The target is a DUF86 domain-containing protein.

Target sequence: MERNDRIYVLHAVDAAEKALEISGRIQRKDLDSDEIYGLALIRLLEIIGEAANLVSADFQEKYPAIPWKHMISMRNRLIHGYFDINYDIVWDTVKNDLPPLIKSLKQALK

Starting nanobody, numbered sequentially along the chain: QVQLVETGGGLVQAGGSLRLSCAASGNISSIFVTGWFRQAPGKQRELVAAIFTGGSAGYADSVKGRFTISRDNTKGSVYLQMNSLKPEDTAVYYCAALTISDSFEVNLYWGRGTQVTVSS

Structure prediction before any mutation:
Amino acid sequence: MERNDRIYVLHAVDAAEKALEISGRIQRKDLDSDEIYGLALIRLLEIIGEAANLVSADFQEKYPAIPWKHMISMRNRLIHGYFDINYDIVWDTVKNDLPPLIKSLKQALK
Amino acid sequence: QVQLVETGGGLVQAGGSLRLSCAASGNISSIFVTGWFRQAPGKQRELVAAIFTGGSAGYADSVKGRFTISRDNTKGSVYLQMNSLKPEDTAVYYCAALTISDSFEVNLYWGRGTQVTVSS
């Protein structure tokens, strides 16, 4: 049970690191002109939310500084389809929210 | 390294169907997302459909309900079933794959394209 929670946290870290790597290779404008990058970022954000949703309530309570609800809400933005998402929001989420999130998640794995 | 080869293009009457295939070879385990793009003369290249290794897919509004993207997870081949084709669908169709390696190396690979022509 606690071992499964750690696996889900590792999946979230992996997805977040991949999203940062992609964003580091491109510019914001590339999301408008080469939409495959945008779809990849959106899916990685969805994976983060899916992983957070699978983490047990007990584990989430143990690490309340981790923004579990925000992670889960990343997934909810994609309910209406991949092509209708505001790429400014996606870009800002990846560039601003993921670095501190990775740090917090890695701390929980120690 | 990933190589992509498109097949299945051709000439078809409006209302007809075509099935495009994208065969991938090389380090296909690193493919994260595969997309079909198209470019008509004088137009910008546009994303038509994309599929992730987990099987979720997305479509441009102009093709929703008419086109279906699918993936053979064993071989990594990706298909685009195009139904109810319109003259506006005439374009060169390109397969593209975004790879993310275990060391987080990100690369984008393109096929050479296949012509689809829809006559009225």
């Amino acid at each position: 049970m606690e071992r499964n929670d750690r696996i889900y946290v590792l999946h979230a870290v992996d997805a977040a690191e991949k999203a940062l790597e992609i964003s580091g290779r491109i510019q914001r404008k590339d999301l408008d002109s080469d939409e495959i990058y945008g779809l990849a970022l959106i899916r990685l954000l969805e994976i983060i939310g899916e992983a957070a949703n699978l983490v047990s309530a007990d584990f989430q309570e143990k690490y309340p500084a981790i923004p579990w609800k925000h992670m889960i809400s990343m997934r909810n933005r994609l309910i209406h389809g991949y092509f209708d998402i505001n790429y400014d929001i996606v870009w800002d989420t990846v560039k601003n929210d993921l670095p501190p999130l990775i740090k917090s998640l890695k701390q929980a794995l120690k | 390294q990933v190589q992509l080869v498109e097949t299945g293009g051709g000439l078809v009457q409006a209302g007809g169907s075509l099935r495009l295939s994208c065969a991938a070879s090389g380090n296909i385990s690193s493919i994260f997302v595969t997309g079909w793009f198209r470019q008509a003369p004088g137009k910008q290249r546009e994303l038509v459909a994309a599929i992730f290794t987990g099987g979720s897919a997305g479509y441009a509004d102009s093709v929703k309900g008419r086109f279906t993207i699918s993936r053979d997870n064993t071989k990594g081949s990706v298909y685009l079933q195009m139904n109810s084709l319109k003259p506006e669908d005439t374009a060169v169709y390109y397969c593209a794959a975004l790879t993310i390696s275990d060391s987080f190396e990100v690369n984008l690979y393109w096929g050479r394209g296949t012509q689809v022509t829809v006559s009225s």

All structures and effects described here come from computing and comparing predicted interfaces, not from measurement.

The first round combined Ile100→Tyr and Val106→Ile in the binder's CDR3 and gave a large predicted loss. Ile100 had rested against target Lys18 and Ile22, while Val106 had contacted target Glu21, Ile22 and Arg25, with a backbone hydrogen bond to the arginine. The variant could not be placed reliably. Extra bulk may have crowded this patch, but neither substitution could be blamed alone. The starting design remained the baseline.

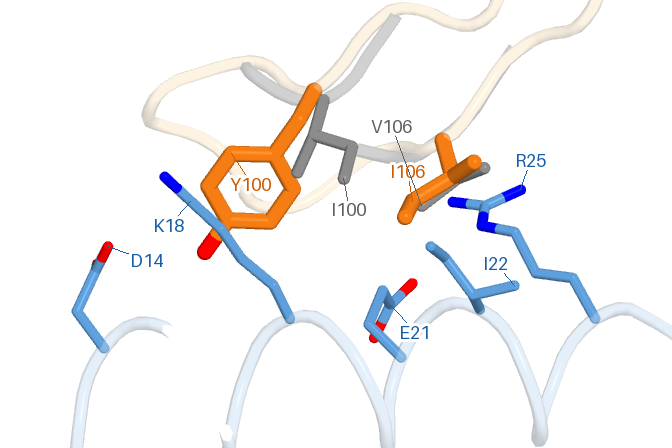
Ile100→Tyr and Val106→Ile overlaid on the earlier pose, with old side chains gray, new ones orange, and target Asp14, Lys18, Glu21, Ile22 and Arg25 blue. Throughout, dashed lines are the polar contacts of just the one model drawn; the description keeps to bonds found in a majority of the models.

With Val33→Asn in CDR1 and Glu105→Asp in CDR3, the modelled interface deteriorated sharply. Val33 had packed against target Ile36, whereas Glu105 had only grazed target Arg25. No dependable pose emerged. A polar amide beside the hydrophobic isoleucine seemed the likelier cause, although it was not tested separately.

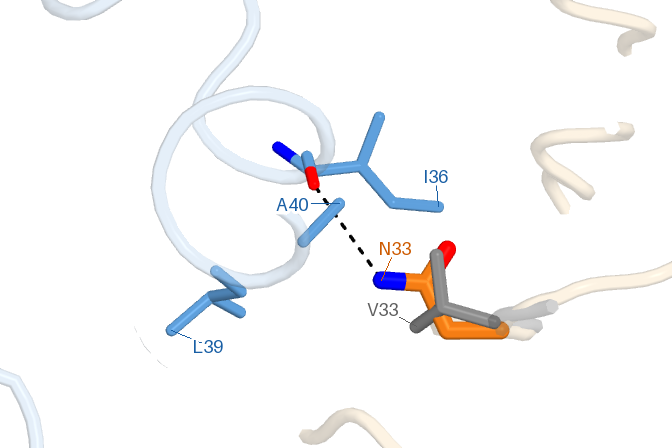
Binder Val33→Asn beside target Ile36, Leu39 and Ala40.

Gly54→Asp in CDR2 brought a predicted gain. The glycine had lacked a steady partner, but the aspartate formed a salt bridge with target Arg43. This charge pair apparently outweighed the loss of a hydrogen bond between binder Ser56 and target Tyr82, and Asp54 entered the baseline.

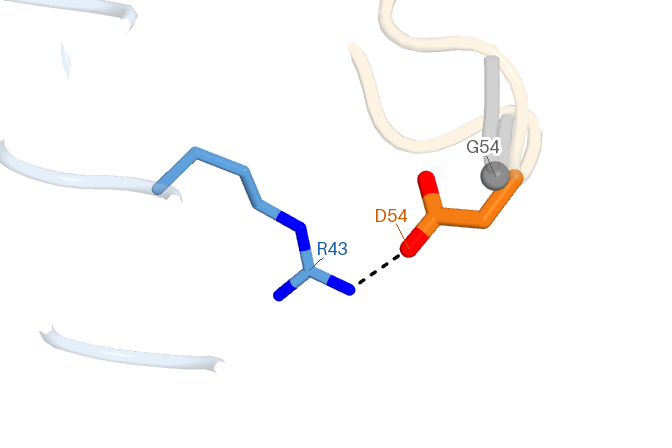
Binder Gly54→Asp with target Arg43.

The next round tried Val33→His, and the predicted loss was large. Where valine had sat against target Ile36, histidine left the binder without a convincing placement. Its ring is both larger and more polar, and either property could have suited this hydrophobic spot poorly.

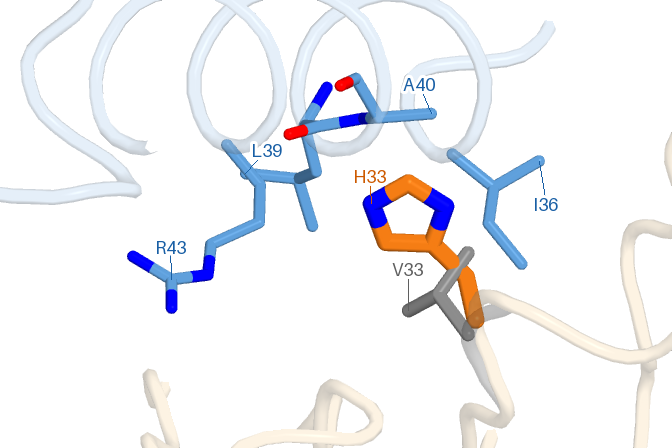
Val33→His overlaid on the earlier pose, near target Ile36, Leu39, Ala40 and Arg43.

Leu98→Ile in CDR3 made the modelled interface deteriorate. Both isomers contacted target Ile36 and Tyr37, so the contacts did not explain the difference. Branching closer to the backbone may simply have fitted less well.

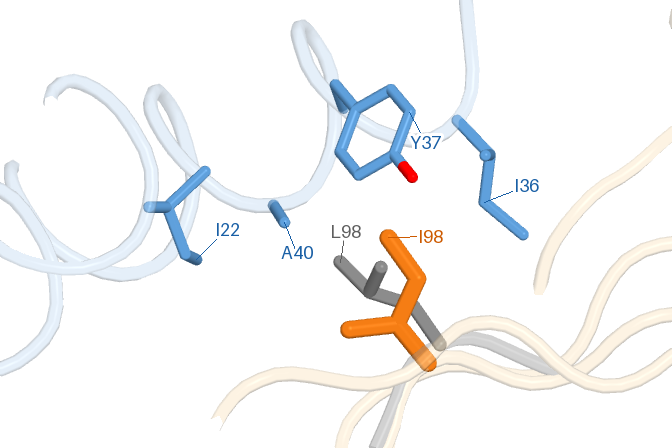
Binder Leu98→Ile among target Ile22, Ile36, Tyr37 and Ala40.

A predicted loss followed Val33→Gly, though a milder one than with histidine. Without a side chain, the position hardly reached target Ile36. Taken together, the variants suggested that a small hydrophobic group was useful here, and that a gap cost less than a bulky or polar occupant.

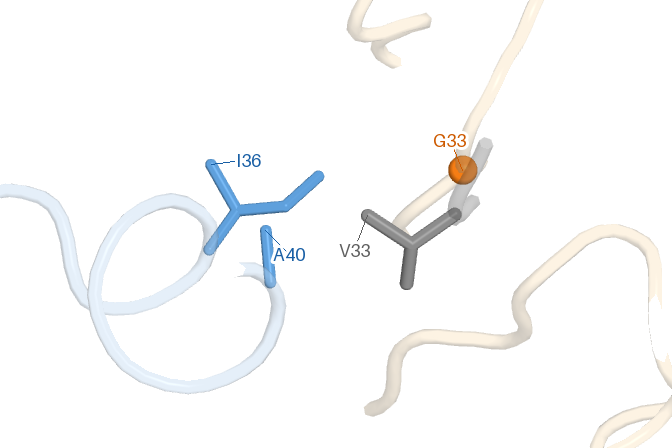
Binder Val33→Gly next to target Ile36 and Ala40.

Leu108→Phe in CDR3 produced a predicted loss. Leucine had lain against both Ile36 and Tyr37 of the target, while phenylalanine kept only Ile36. Since both side chains are hydrophobic, shape probably mattered: the flat ring seemed unable to meet both partners.

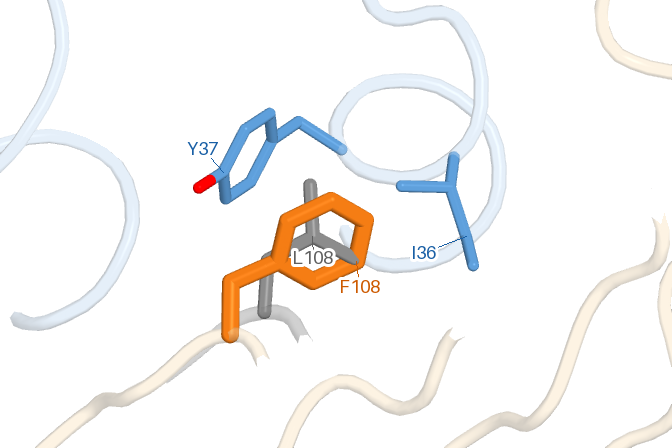
Binder Leu108→Phe with target Ile36 and Tyr37.

With Phe104→Tyr in CDR3, the modelled interface improved. The ring still lay along target Glu17, Lys18 and Glu21, whose side chains offer nonpolar carbons beneath their charged tips. The added hydroxyl allowed a hydrogen bond to target Asp14, the likely source of the gain. Tyr104 was carried forward.

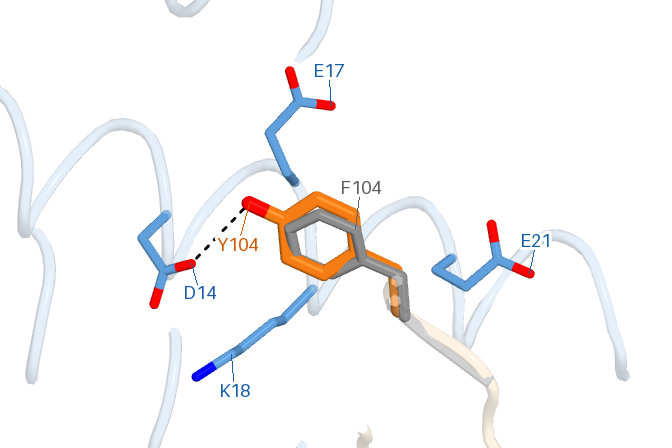
Binder Phe104→Tyr alongside target Asp14, Glu17, Lys18 and Glu21.

Pairing Asp54→Trp with Tyr104→Ser led to a large predicted loss. The substitutions removed the charge that had paired with target Arg43 and the side chain that had spanned target Asp14, Glu17, Lys18 and Glu21. The binder's position became uncertain, and the two effects could not be separated.

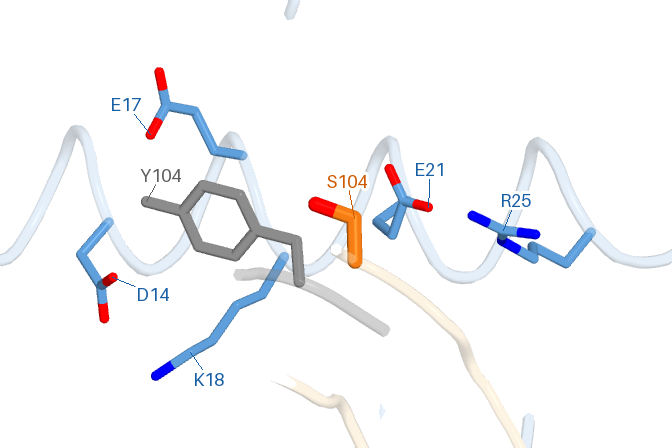
Binder Tyr104→Ser with target Asp14, Glu17, Lys18, Glu21 and Arg25.

The round combining Gly35→Lys in CDR1 with Asp54→Ser saw the modelled interface deteriorate greatly. Binder Gly35 had only brushed target Ile36. In the variant, the nanobody adopted a different pose, with Lys35 forming a salt bridge to target Glu35 and Ser54 faintly touching target Arg75. The bridge to target Arg43 was gone, and the new charge pair evidently did not compensate for the rearrangement.

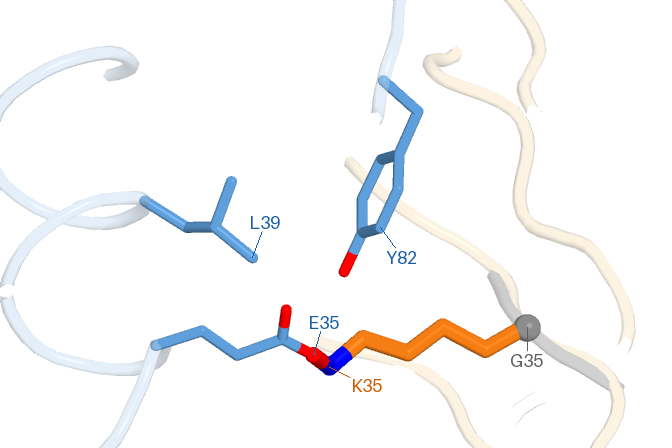
Gly35→Lys with the old binder overlaid on the new pose, near target Glu35, Leu39 and Tyr82.

Ser56→Val and Gly58→Lys, both in CDR2, yielded a predicted gain. Valine settled against target Arg43, which serine had scarcely reached. Lysine, replacing a glycine with no steady contact, laid its chain on target Leu39 and formed a salt bridge with target Glu46. Binder Phe52 also picked up target Ala40. Either substitution could have contributed, and both joined the baseline.

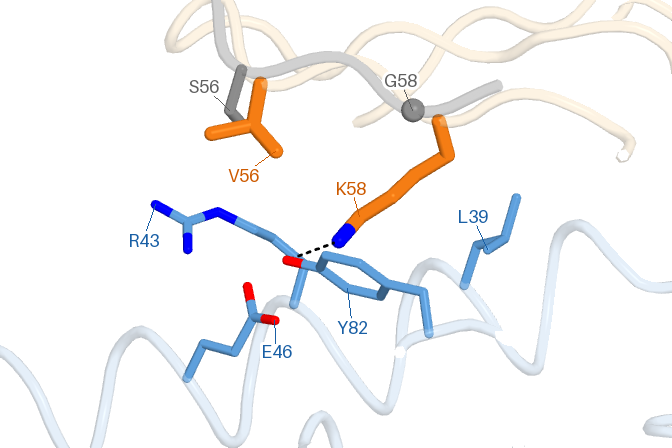
Binder Ser56→Val and Gly58→Lys with target Leu39, Arg43, Glu46 and Tyr82.

Phe52→Ile in CDR2, together with Tyr104→Gln, caused a large predicted loss. Phe52 had covered target Leu39, Ala40 and Arg43, but isoleucine kept only Arg43. Of the tyrosine's partners, glutamine retained just target Glu21. Elsewhere, binder Val33 gained target Ala40, while binder Phe32 lost target Ile47 and binder Lys58 lost its salt bridge. With contacts thinned in several places, the cause remained ambiguous.

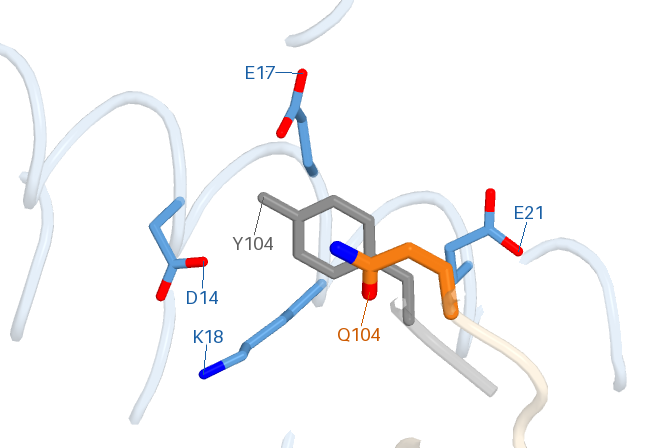
Binder Tyr104→Gln beside target Asp14, Glu17, Lys18 and Glu21.

When Phe52→Ile was paired instead with Ala50→Val, the modelled interface again deteriorated severely. Val50 made fuller contact with target Leu39 than alanine had, but Ile52 held only target Arg43. Once more, binder Val33 gained target Ala40 and binder Phe32 lost target Ile47. The repeated pattern suggested that the broad ring of Phe52 mattered, although its replacement was never tested alone.

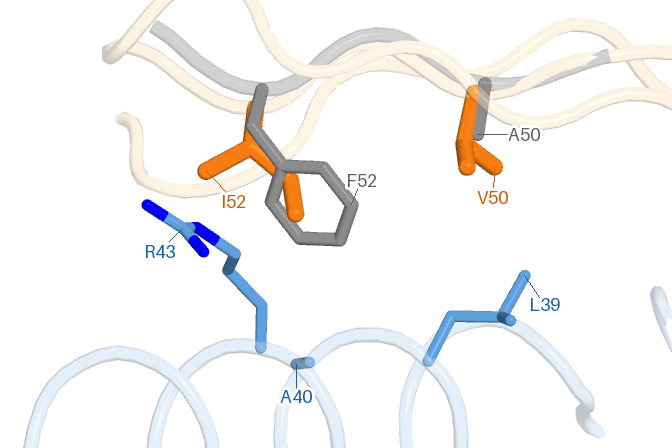
Binder Phe52→Ile and Ala50→Val with target Leu39, Ala40 and Arg43.

Tyr104→Gly left the modelled interface essentially unchanged, and the baseline kept tyrosine. Glycine gave up the ring's packing and the hydrogen bond to target Asp14, merely skimming target Glu21 and Arg25, and binder Phe32 lost target Ile47. These contacts did not account for the neutral result. It did suggest that the large losses accompanying Ser104 and Gln104 owed more to the substitutions at binder positions 54 and 52.

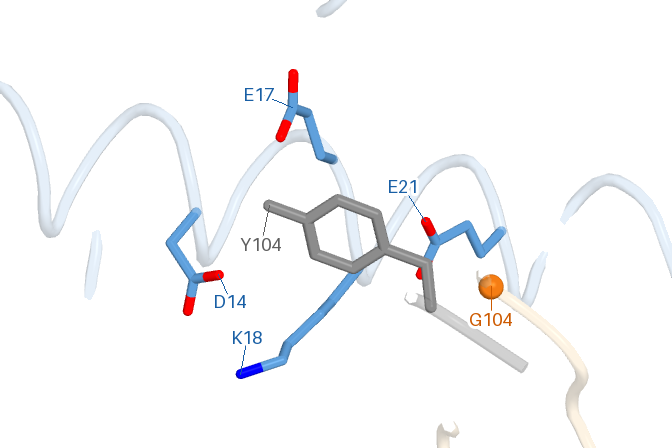
Binder Tyr104→Gly near target Asp14, Glu17, Lys18 and Glu21.

Gly35→Asp resulted in a large predicted loss. Glycine had lightly touched target Ile36, and with aspartate no trustworthy pose was found. As variants carrying either charge here had fared badly, the position may have lacked room for a side chain or been too buried for a charge.

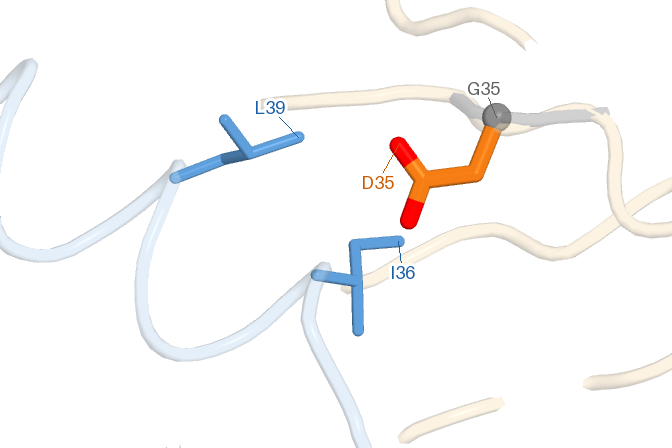
Gly35→Asp overlaid on the earlier pose, beside target Ile36 and Leu39.

After Ile100→Ser, the modelled interface deteriorated steeply. Isoleucine had packed against target Lys18 and Ile22, whereas the small, polar serine kept only a glancing contact with Lys18. Binder Tyr104 also lost target Asp14 and Glu17, and binder Phe32 lost target Ile47. Ile100 thus appeared to be a hydrophobic anchor that helped position the CDR3 loop.

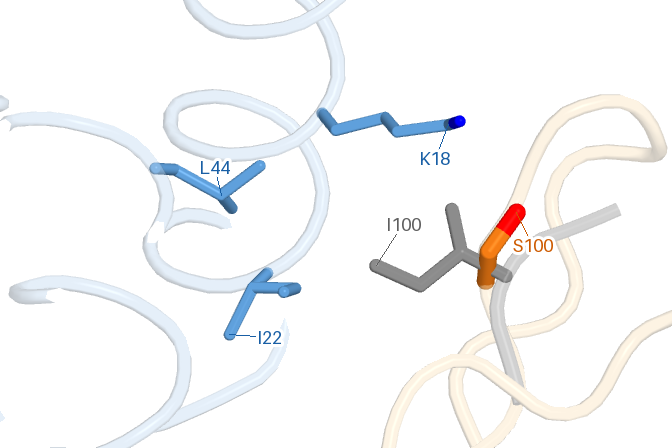
Binder Ile100→Ser with target Lys18, Ile22 and Leu44.

Thr53→Glu and Ala57→Ile in CDR2 delivered a predicted gain, and both entered the baseline. Neither original residue had a steady partner. Glu53 just reached target Lys18, Ile57 made no consistent contact, and binder Phe52 lost target Ala40, so the contacts offered little explanation. Attraction to the lysine or a better supported loop were possibilities only.

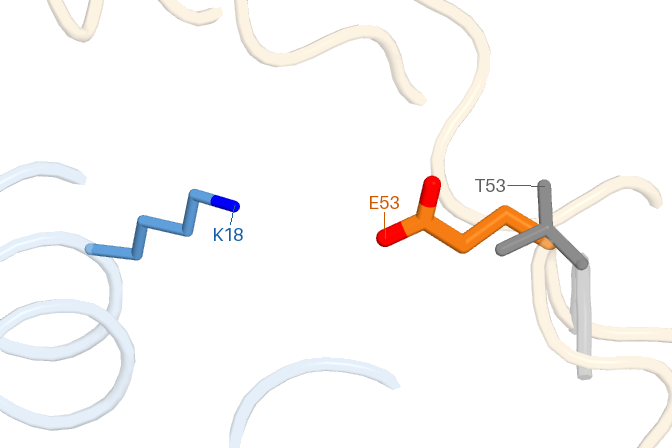
Binder Thr53→Glu with target Lys18.

Lys58→Asn made no appreciable difference to the modelled interface, so lysine stayed. In this baseline it rested on target Leu39, with its earlier bridge to target Glu46 no longer evident. The shorter asparagine found no regular partner, implying that the lysine's remaining contact contributed little.

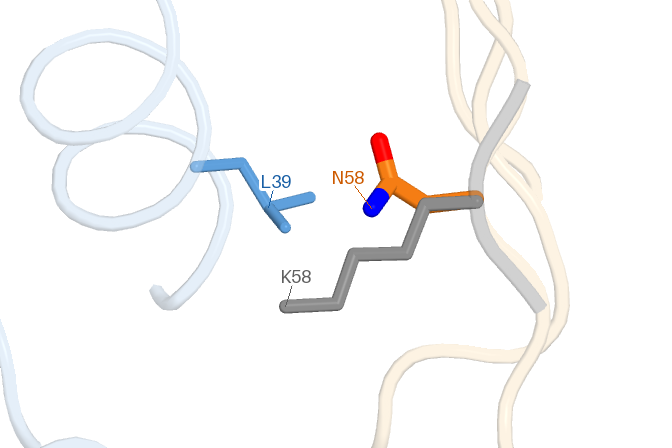
Binder Lys58→Asn beside target Leu39.

The best design overall carried Thr53→Glu, Gly54→Asp, Ser56→Val, Ala57→Ile, Gly58→Lys and Phe104→Tyr. It represented a large predicted gain over the start, with a confidently modelled interface.

Final sequence: QVQLVETGGGLVQAGGSLRLSCAASGNISSIFVTGWFRQAPGKQRELVAAIFEDGVIKYADSVKGRFTISRDNTKGSVYLQMNSLKPEDTAVYYCAALTISDSYEVNLYWGRGTQVTVSS

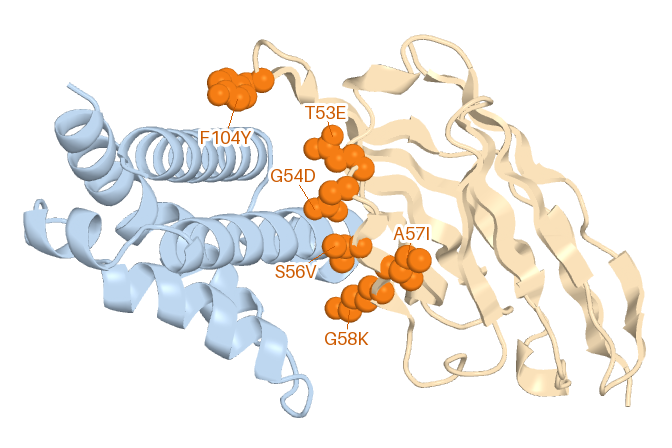
The whole final complex, with the target pale blue, the binder pale orange and side chains that differ from the start as orange spheres.

For this target, the predictions favor a closely fitted hydrophobic surface against the helices, supplemented by polar pairing. Binder Val33, Phe37, Leu98 and Leu108 gather around target Ile36, with the leucines also reaching Tyr37. Binder Ile100 and Val106 cover target Ile22 and its neighbors, and an aromatic ring at binder position 52 appears best for spanning target Leu39 and Arg43. Binder Phe32 and Leu47 add packing, though like Phe37 they were never varied. Target Arg43 is well served by aspartate at binder position 54, possibly helped by valine at 56. Tyrosine is preferred to phenylalanine at binder position 104, yet glycine is tolerated there, as is asparagine at 58.

The predictions disfavor polar replacements at binder positions 33 and 100, removing the side chain at 33, charge at 35, and probably giving up Phe52 or Asp54. Even hydrophobic exchanges at 98 and 108 brought predicted losses, suggesting that shape matters there as well as hydrophobicity.